Engineer: The target is a translation initiation factor from Gammaproteobacteria.

Target sequence: MPKETRLVYSTESGRFRSDSASSHPVNPDDSVCRVRRETKGRGGKEATVVWDVPGGEAELKSLGKAIKQRLGTGGSVKDGQIVIQGDHVEPILSFLKDKGFQAKKAGG

Starting nanobody, numbered sequentially along the chain: QLQLVESGGGLVQAGGSLRLSCTASGSSFMMGWFRQGPGKEREFVAVIGVFSGRTYYVDSVKGRFTISRDNAKNTLYLQMNSLKSEDTAVYYCAADSPTSITFDYWGKGTRVTVSS

Analyst: All structures and effects on binding here are computed, not measured.

Engineer: The binder's Phe51 touches target Glu59 and Phe101. Is the F51L variant predicted to bind less or more avidly than the starting sequence?

Analyst: About equally, so the parent sequence stays. Leucine reaches the same residues in a shifted pose, suggesting that an aromatic ring is dispensable here.

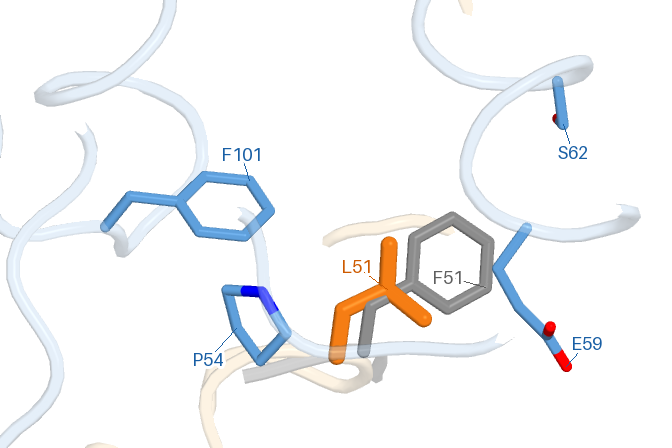
F51L near target Glu59 and Phe101, with the old side chain gray, the new one orange and target residues blue. Throughout, dashed lines are the polar contacts of just the one model drawn; the text counts only contacts that most of the models share.

Engineer: Binder Ser52 hydrogen-bonds to the target's Gly100 backbone and touches Phe101. Binder Thr99 meets target Gln69, and its backbone bonds to Arg70. Is S52T with T99A worth pursuing?

Analyst: Yes, predicted binding improves, and this becomes the parent sequence. Those contacts persist, and Ala99 also rests against target Arg70. A smaller side chain may fit that helix better, though either mutation could be responsible.

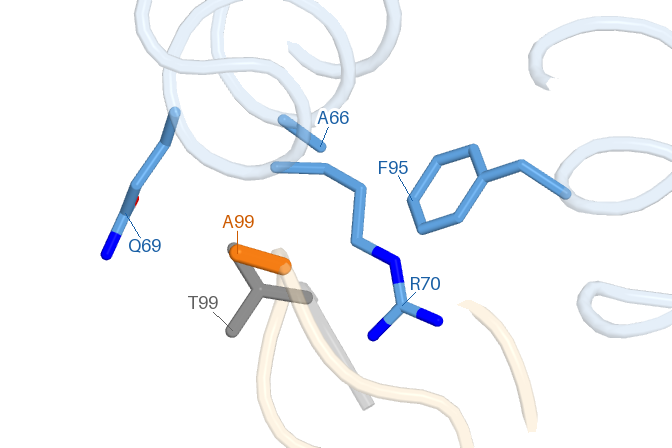
T99A beside target Gln69 and Arg70.

Engineer: Binder Arg54 forms a salt bridge with target Asp30 and touches Gln102. If the parent sequence acquires R54N, plus F51M beside target Glu59 and Phe101, which way would binding move?

Analyst: Sharply downward, by prediction. No reliable bound arrangement emerges, so contacts cannot explain the loss.

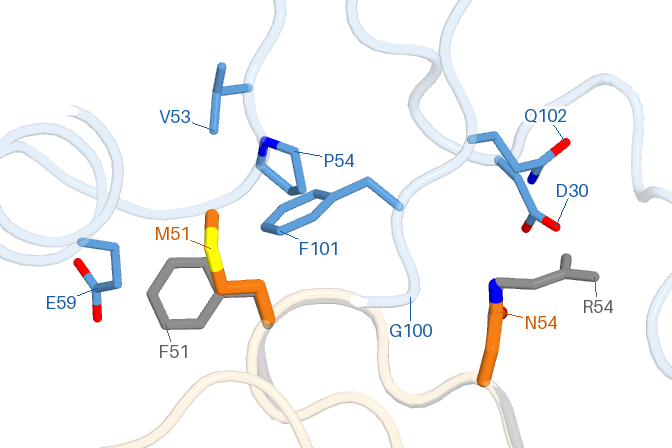
R54N and F51M overlaid on the earlier pose, near target Asp30, Glu59, Phe101 and Gln102.

Engineer: Binder Phe29 lies against target Leu63, Ala66, Lys99 and Phe101, and binder Ile101 against target Asp98. Would a variant with F29Q and I101Y bind less well?

Analyst: Yes, far less well in the model, which cannot place it confidently. Polar glutamine may suit that largely hydrophobic patch poorly, but the bulky tyrosine could also contribute.

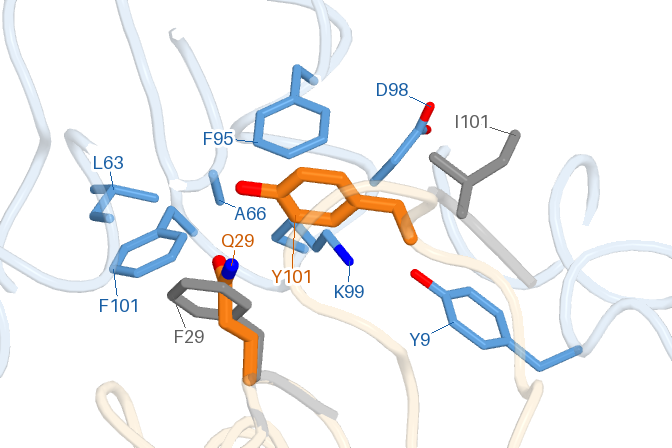
I101Y and F29Q overlaid on the earlier pose, near target Leu63, Ala66 and Asp98.

Engineer: I only have budget for variants that improve binding. Binder Pro98 and Ser100 both hydrogen-bond through their backbones to target Lys99. Does P98M with S100W qualify?

Analyst: It doesn't; predicted binding goes down, and the pose is uncertain. Losing proline's rigidity or adding tryptophan's bulk might disturb the loop that presents those bonds.

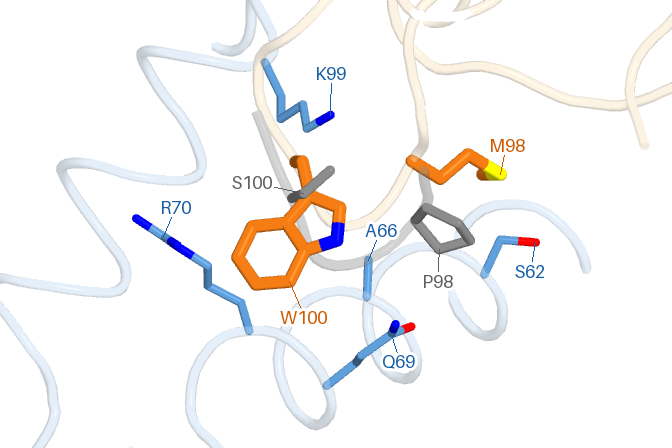
S100W and P98M near target Ala66, Arg70 and Lys99.

Engineer: Take P98L and S100W at those same positions, plus Y56L, where the binder's tyrosine touches target Phe16. Do we lose affinity?

Analyst: Yes, computed affinity falls, again without a dependable pose. Both variants replace Pro98 and introduce Trp100, which casts suspicion on that loop without isolating a cause.

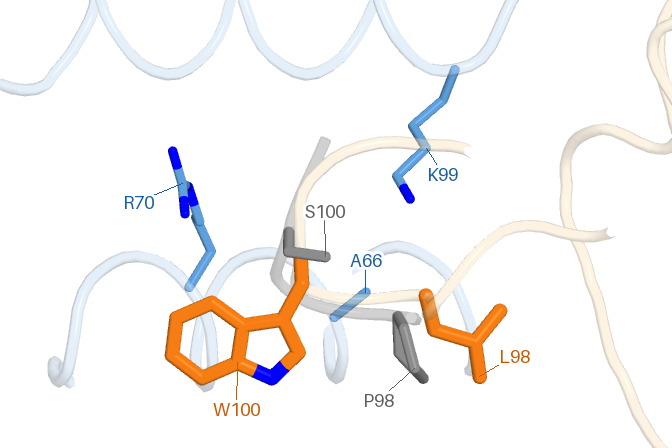
P98L and S100W near target Ala66, Arg70 and Lys99.

Engineer: Binder Phe51 meets target Glu59 and Phe101, while binder Ala99 touches target Gln69 and bonds to Arg70. Does F51I with A99P bind less or more avidly?

Analyst: Much less avidly, by prediction, with no trustworthy pose. Proline may force an unsuitable backbone shape, though this pair alone cannot separate the mutations.

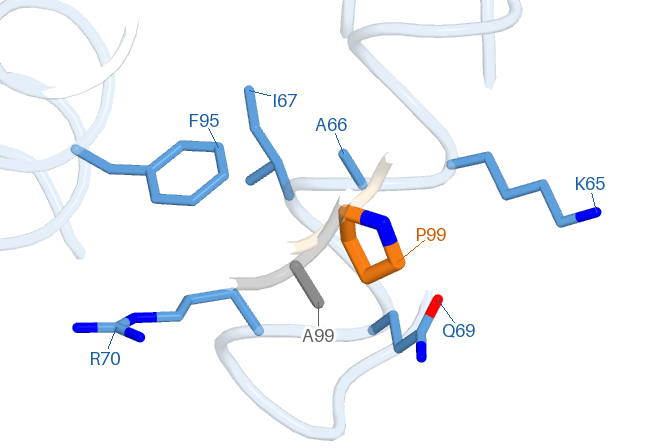
A99P overlaid on the earlier pose, beside target Ala66, Gln69 and Arg70.

Engineer: Binder Asp104 has no steady target contact. Is D104E together with F51I and A99P worth pursuing?

Analyst: No, it is expected to bind far worse than the parent sequence. Its placement is unresolved, and lengthening the acidic side chain evidently fails to rescue the pair.

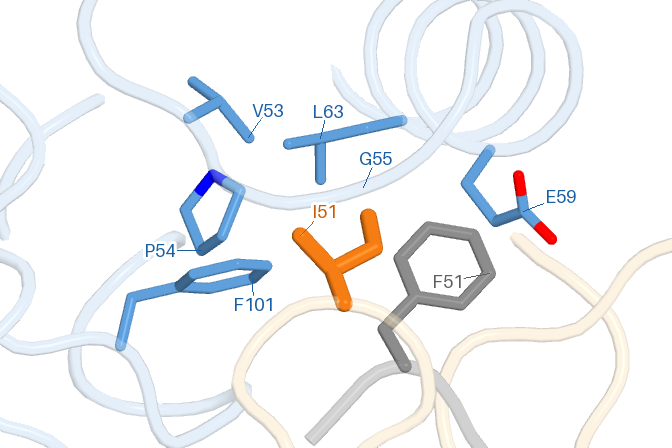
F51I near target Pro54, Glu59 and Phe101.

Engineer: Suppose the parent sequence acquires F29Q, at the target's Leu63 and Ala66 patch, and A99T, beside its Gln69 and Arg70. Where would binding move?

Analyst: Steeply downward, the model suggests, and it finds no convincing pose. Both variants containing F29Q fare badly, hinting that the ring matters, but this one also undoes part of the earlier gain's mutation pair.

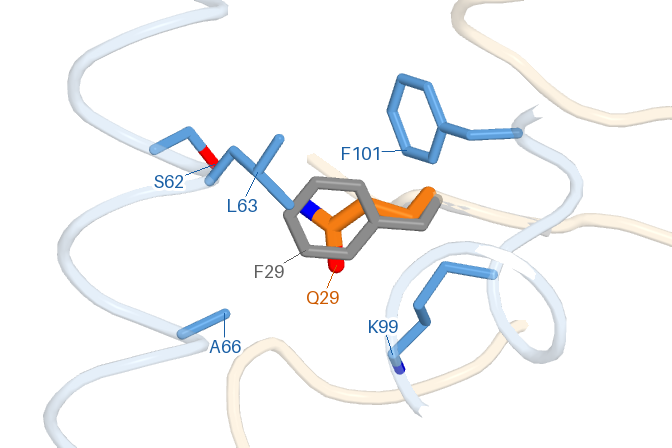
F29Q overlaid on the earlier pose, among target Leu63, Ala66, Lys99 and Phe101.

Engineer: Would R54I alone, replacing the arginine that pairs with target Asp30 and touches Gln102, bind less well?

Analyst: No, about as well in the prediction, so the parent sequence stays. The pose shifts, and isoleucine keeps the Gln102 contact without the salt bridge. That bridge may be worth little, as is common for charge pairs exposed to water.

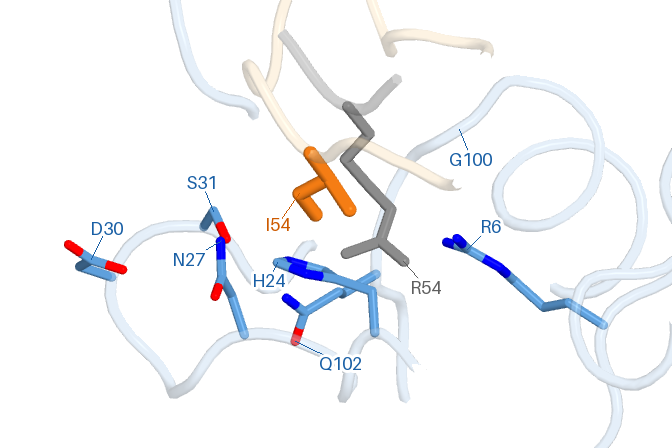
R54I near target Asp30 and Gln102.

Engineer: Does F51I alone, replacing the ring against target Glu59 and Phe101, qualify for my budget?

Analyst: It qualifies; predicted binding goes up, and it joins the parent sequence. Isoleucine keeps both contacts and adds target Pro54, while the pose shifts and binder Ala99 loses its backbone bond to target Arg70. Since leucine made no difference, branching near the backbone may fit better. This also implicates A99P in the earlier losses with F51I.

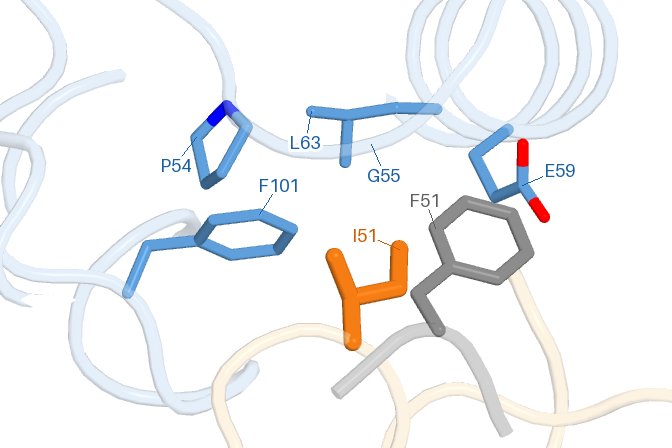
F51I beside target Pro54, Glu59 and Phe101.

Engineer: Binder Met30 touches target Lys99, binder Gly49 has no steady partner, and binder Ile101 now meets target Arg70, Phe95 and Asp98. If we make M30V, G49A and I101P, do we lose affinity?

Analyst: No, predicted affinity rises greatly, and all three enter the parent sequence. Val30 keeps target Lys99, Ala49 reaches target Phe16 and Gly100, and Pro101 retains only target Arg70. In the shifted pose, binder Arg54 replaces Phe44 against target Phe16, Ala99 settles against target Arg70, and Ile51 leaves target Pro54. The new methyl may fill a gap and proline may stiffen its loop, but their shares are unresolved.

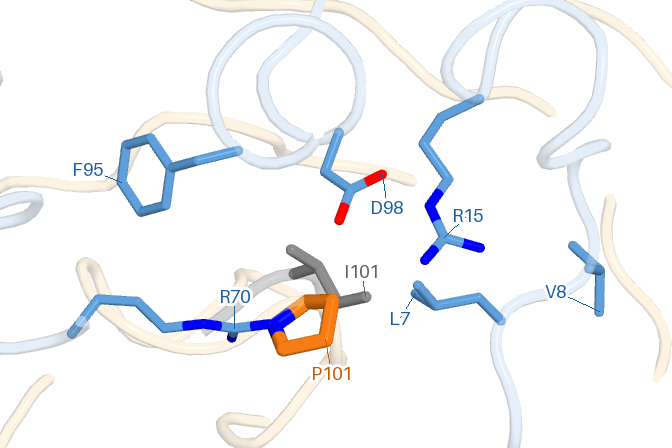
I101P near target Arg70, Phe95 and Asp98.

Engineer: Next are V30I at the contact with target Lys99, I51F at target Glu59 and Phe101, and A99S at target Gln69 and Arg70. Does this variant bind less or more avidly?

Analyst: Far less avidly, as modelled. All three positions keep their partners and Ile30 adds target Phe16. The pose shifts, bringing binder Phe34 to target Thr11 and separating binder Pro101 from target Arg70. Reverting position 51 plausibly contributes, but the contacts don't explain so large a drop.

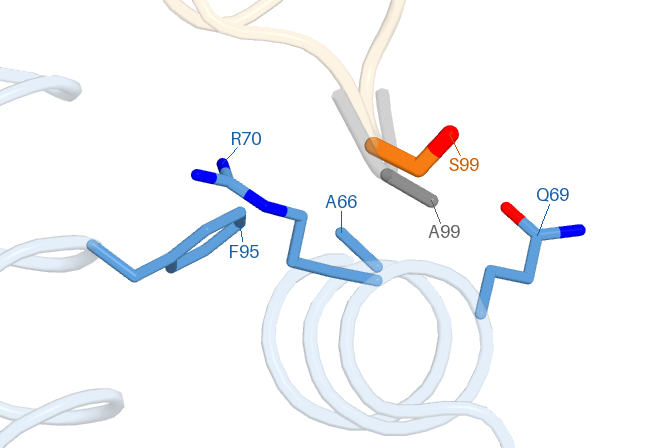
A99S beside target Gln69 and Arg70.

Engineer: Is A99Y alone, replacing the methyl against target Gln69 and Arg70, worth pursuing?

Analyst: No, it is predicted to bind worse. Tyrosine touches target Ala66 and Gln69, while binder Pro98 loses its backbone bond to target Lys99. The large ring probably nudges the loop out of place.

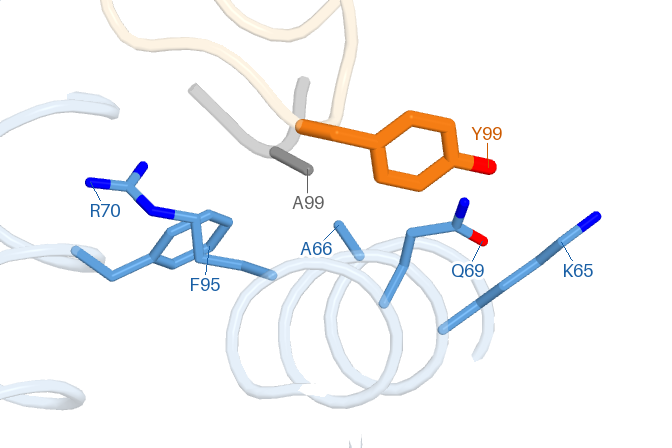
A99Y beside target Ala66, Gln69 and Arg70.

Engineer: Binder Ile51 contacts target Glu59 and Phe101, binder Gly53 grazes target His24, and binder Asp96 forms a salt bridge with target Lys99. With I51V, G53N and D96P, which way would binding move?

Analyst: Far downward, by prediction, with no reliable pose. Removing the charge that pairs with Lys99 is a plausible cause, although a shorter side chain at 51 or lost glycine flexibility could also matter.

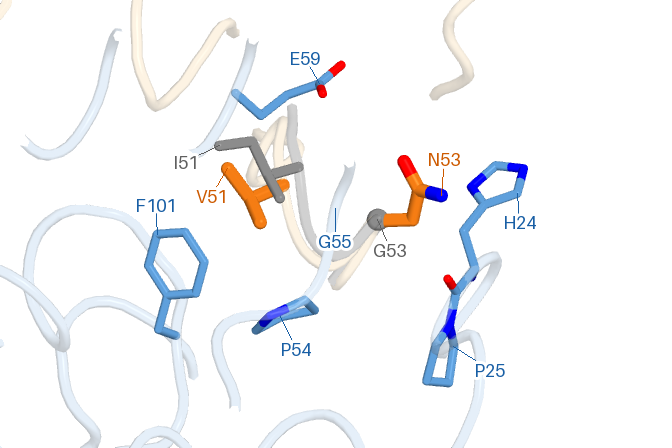
I51V and G53N overlaid on the earlier pose, near target His24, Glu59 and Phe101.

Engineer: Would I51E, at the contact with target Glu59 and Phe101, plus A99Y, at target Gln69 and Arg70, bind less well?

Analyst: Yes, modelled binding is much weaker, and the placement is uncertain. A99Y is already unfavorable alone, and glutamate may add repulsion from target Glu59.

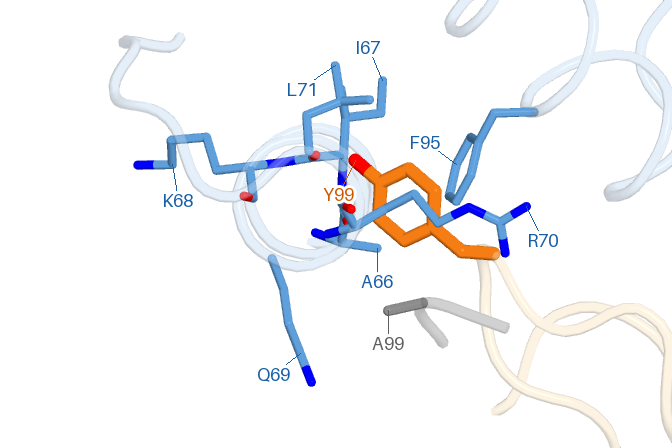
A99Y overlaid on the earlier pose, near target Ala66, Gln69 and Arg70.

Engineer: Binder Ala49 rests against target Phe16 and Gly100. Does A49G earn a place in my budget?

Analyst: It doesn't; expected binding goes down. Glycine makes no steady contact and the pose shifts. This isolates the alanine's contribution, probably from filling space or steadying the backbone.

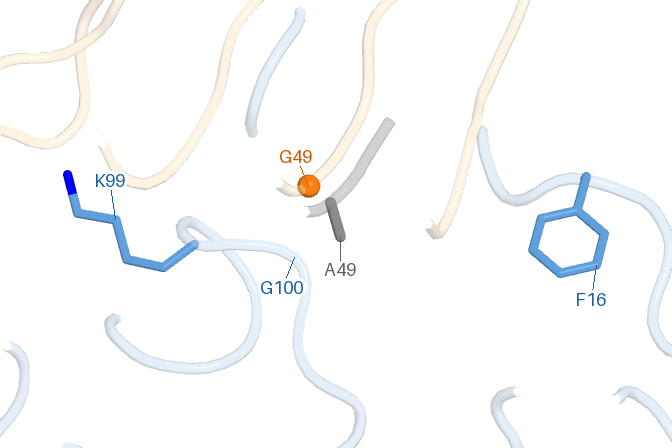
A49G near target Phe16, Lys99 and Gly100.

Engineer: If we make A99G, removing the methyl beside target Gln69 and Arg70, do we lose affinity?

Analyst: Yes, predicted affinity falls. Glycine only brushes target Ala66, Gln69, Arg70 and Phe95, although the shifted pose brings binder Pro98 to target Ala66 and binder Thr102 to target Arg6. Looser packing or a floppier loop may be responsible.

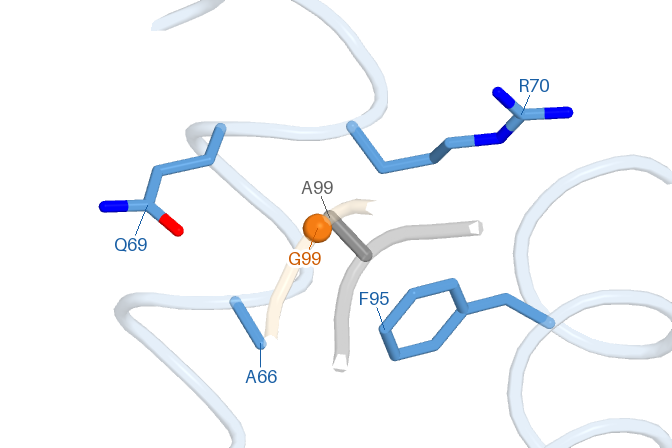
A99G near target Ala66, Gln69, Arg70 and Phe95.

Engineer: Which variant ranks best overall?

Analyst: The one carrying M30V, G49A, F51I, S52T, T99A and I101P. It is predicted to bind far better than the start, with moderate confidence in its interface.

Its sequence is: QLQLVESGGGLVQAGGSLRLSCTASGSSFVMGWFRQGPGKEREFVAVIAVITGRTYYVDSVKGRFTISRDNAKNTLYLQMNSLKSEDTAVYYCAADSPASPTFDYWGKGTRVTVSS

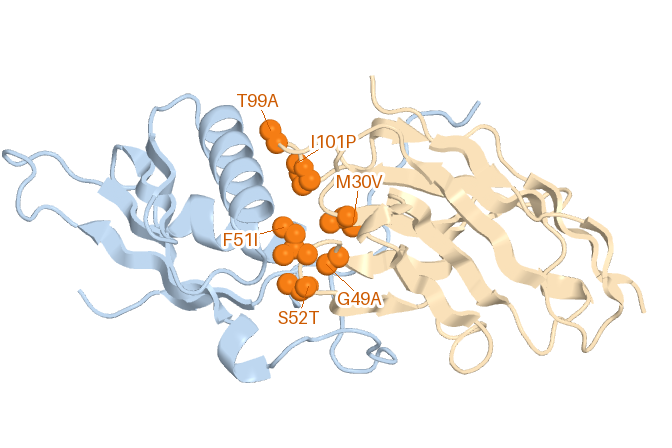
The final complex, with the target pale blue, the binder pale orange and side chains that differ from the start as orange spheres.

Engineer: What does this target want from a binder?

Analyst: The predictions favor surrounding target Lys99 with a salt bridge from binder Asp96, backbone hydrogen bonds from Ser97, Pro98 and Ser100, and hydrophobic contact from Phe29 and Val30. Single mutations support three choices in the binder: alanine at 49 against target Phe16 and Gly100, isoleucine at 51 against target Glu59 and Phe101, and alanine rather than glycine or tyrosine at 99 against target Gln69 and Arg70. Binder Val30, Thr52 and Pro101 are supported only in combinations, and the early salt bridge from Arg54 appears dispensable.

They disfavor glycine at 49 and, by inference, proline at 99. With less certainty, because these mutations came in groups, they also argue against glutamine at 29, a negative charge at 51, replacing Asp96 or Pro98, and tryptophan at 100.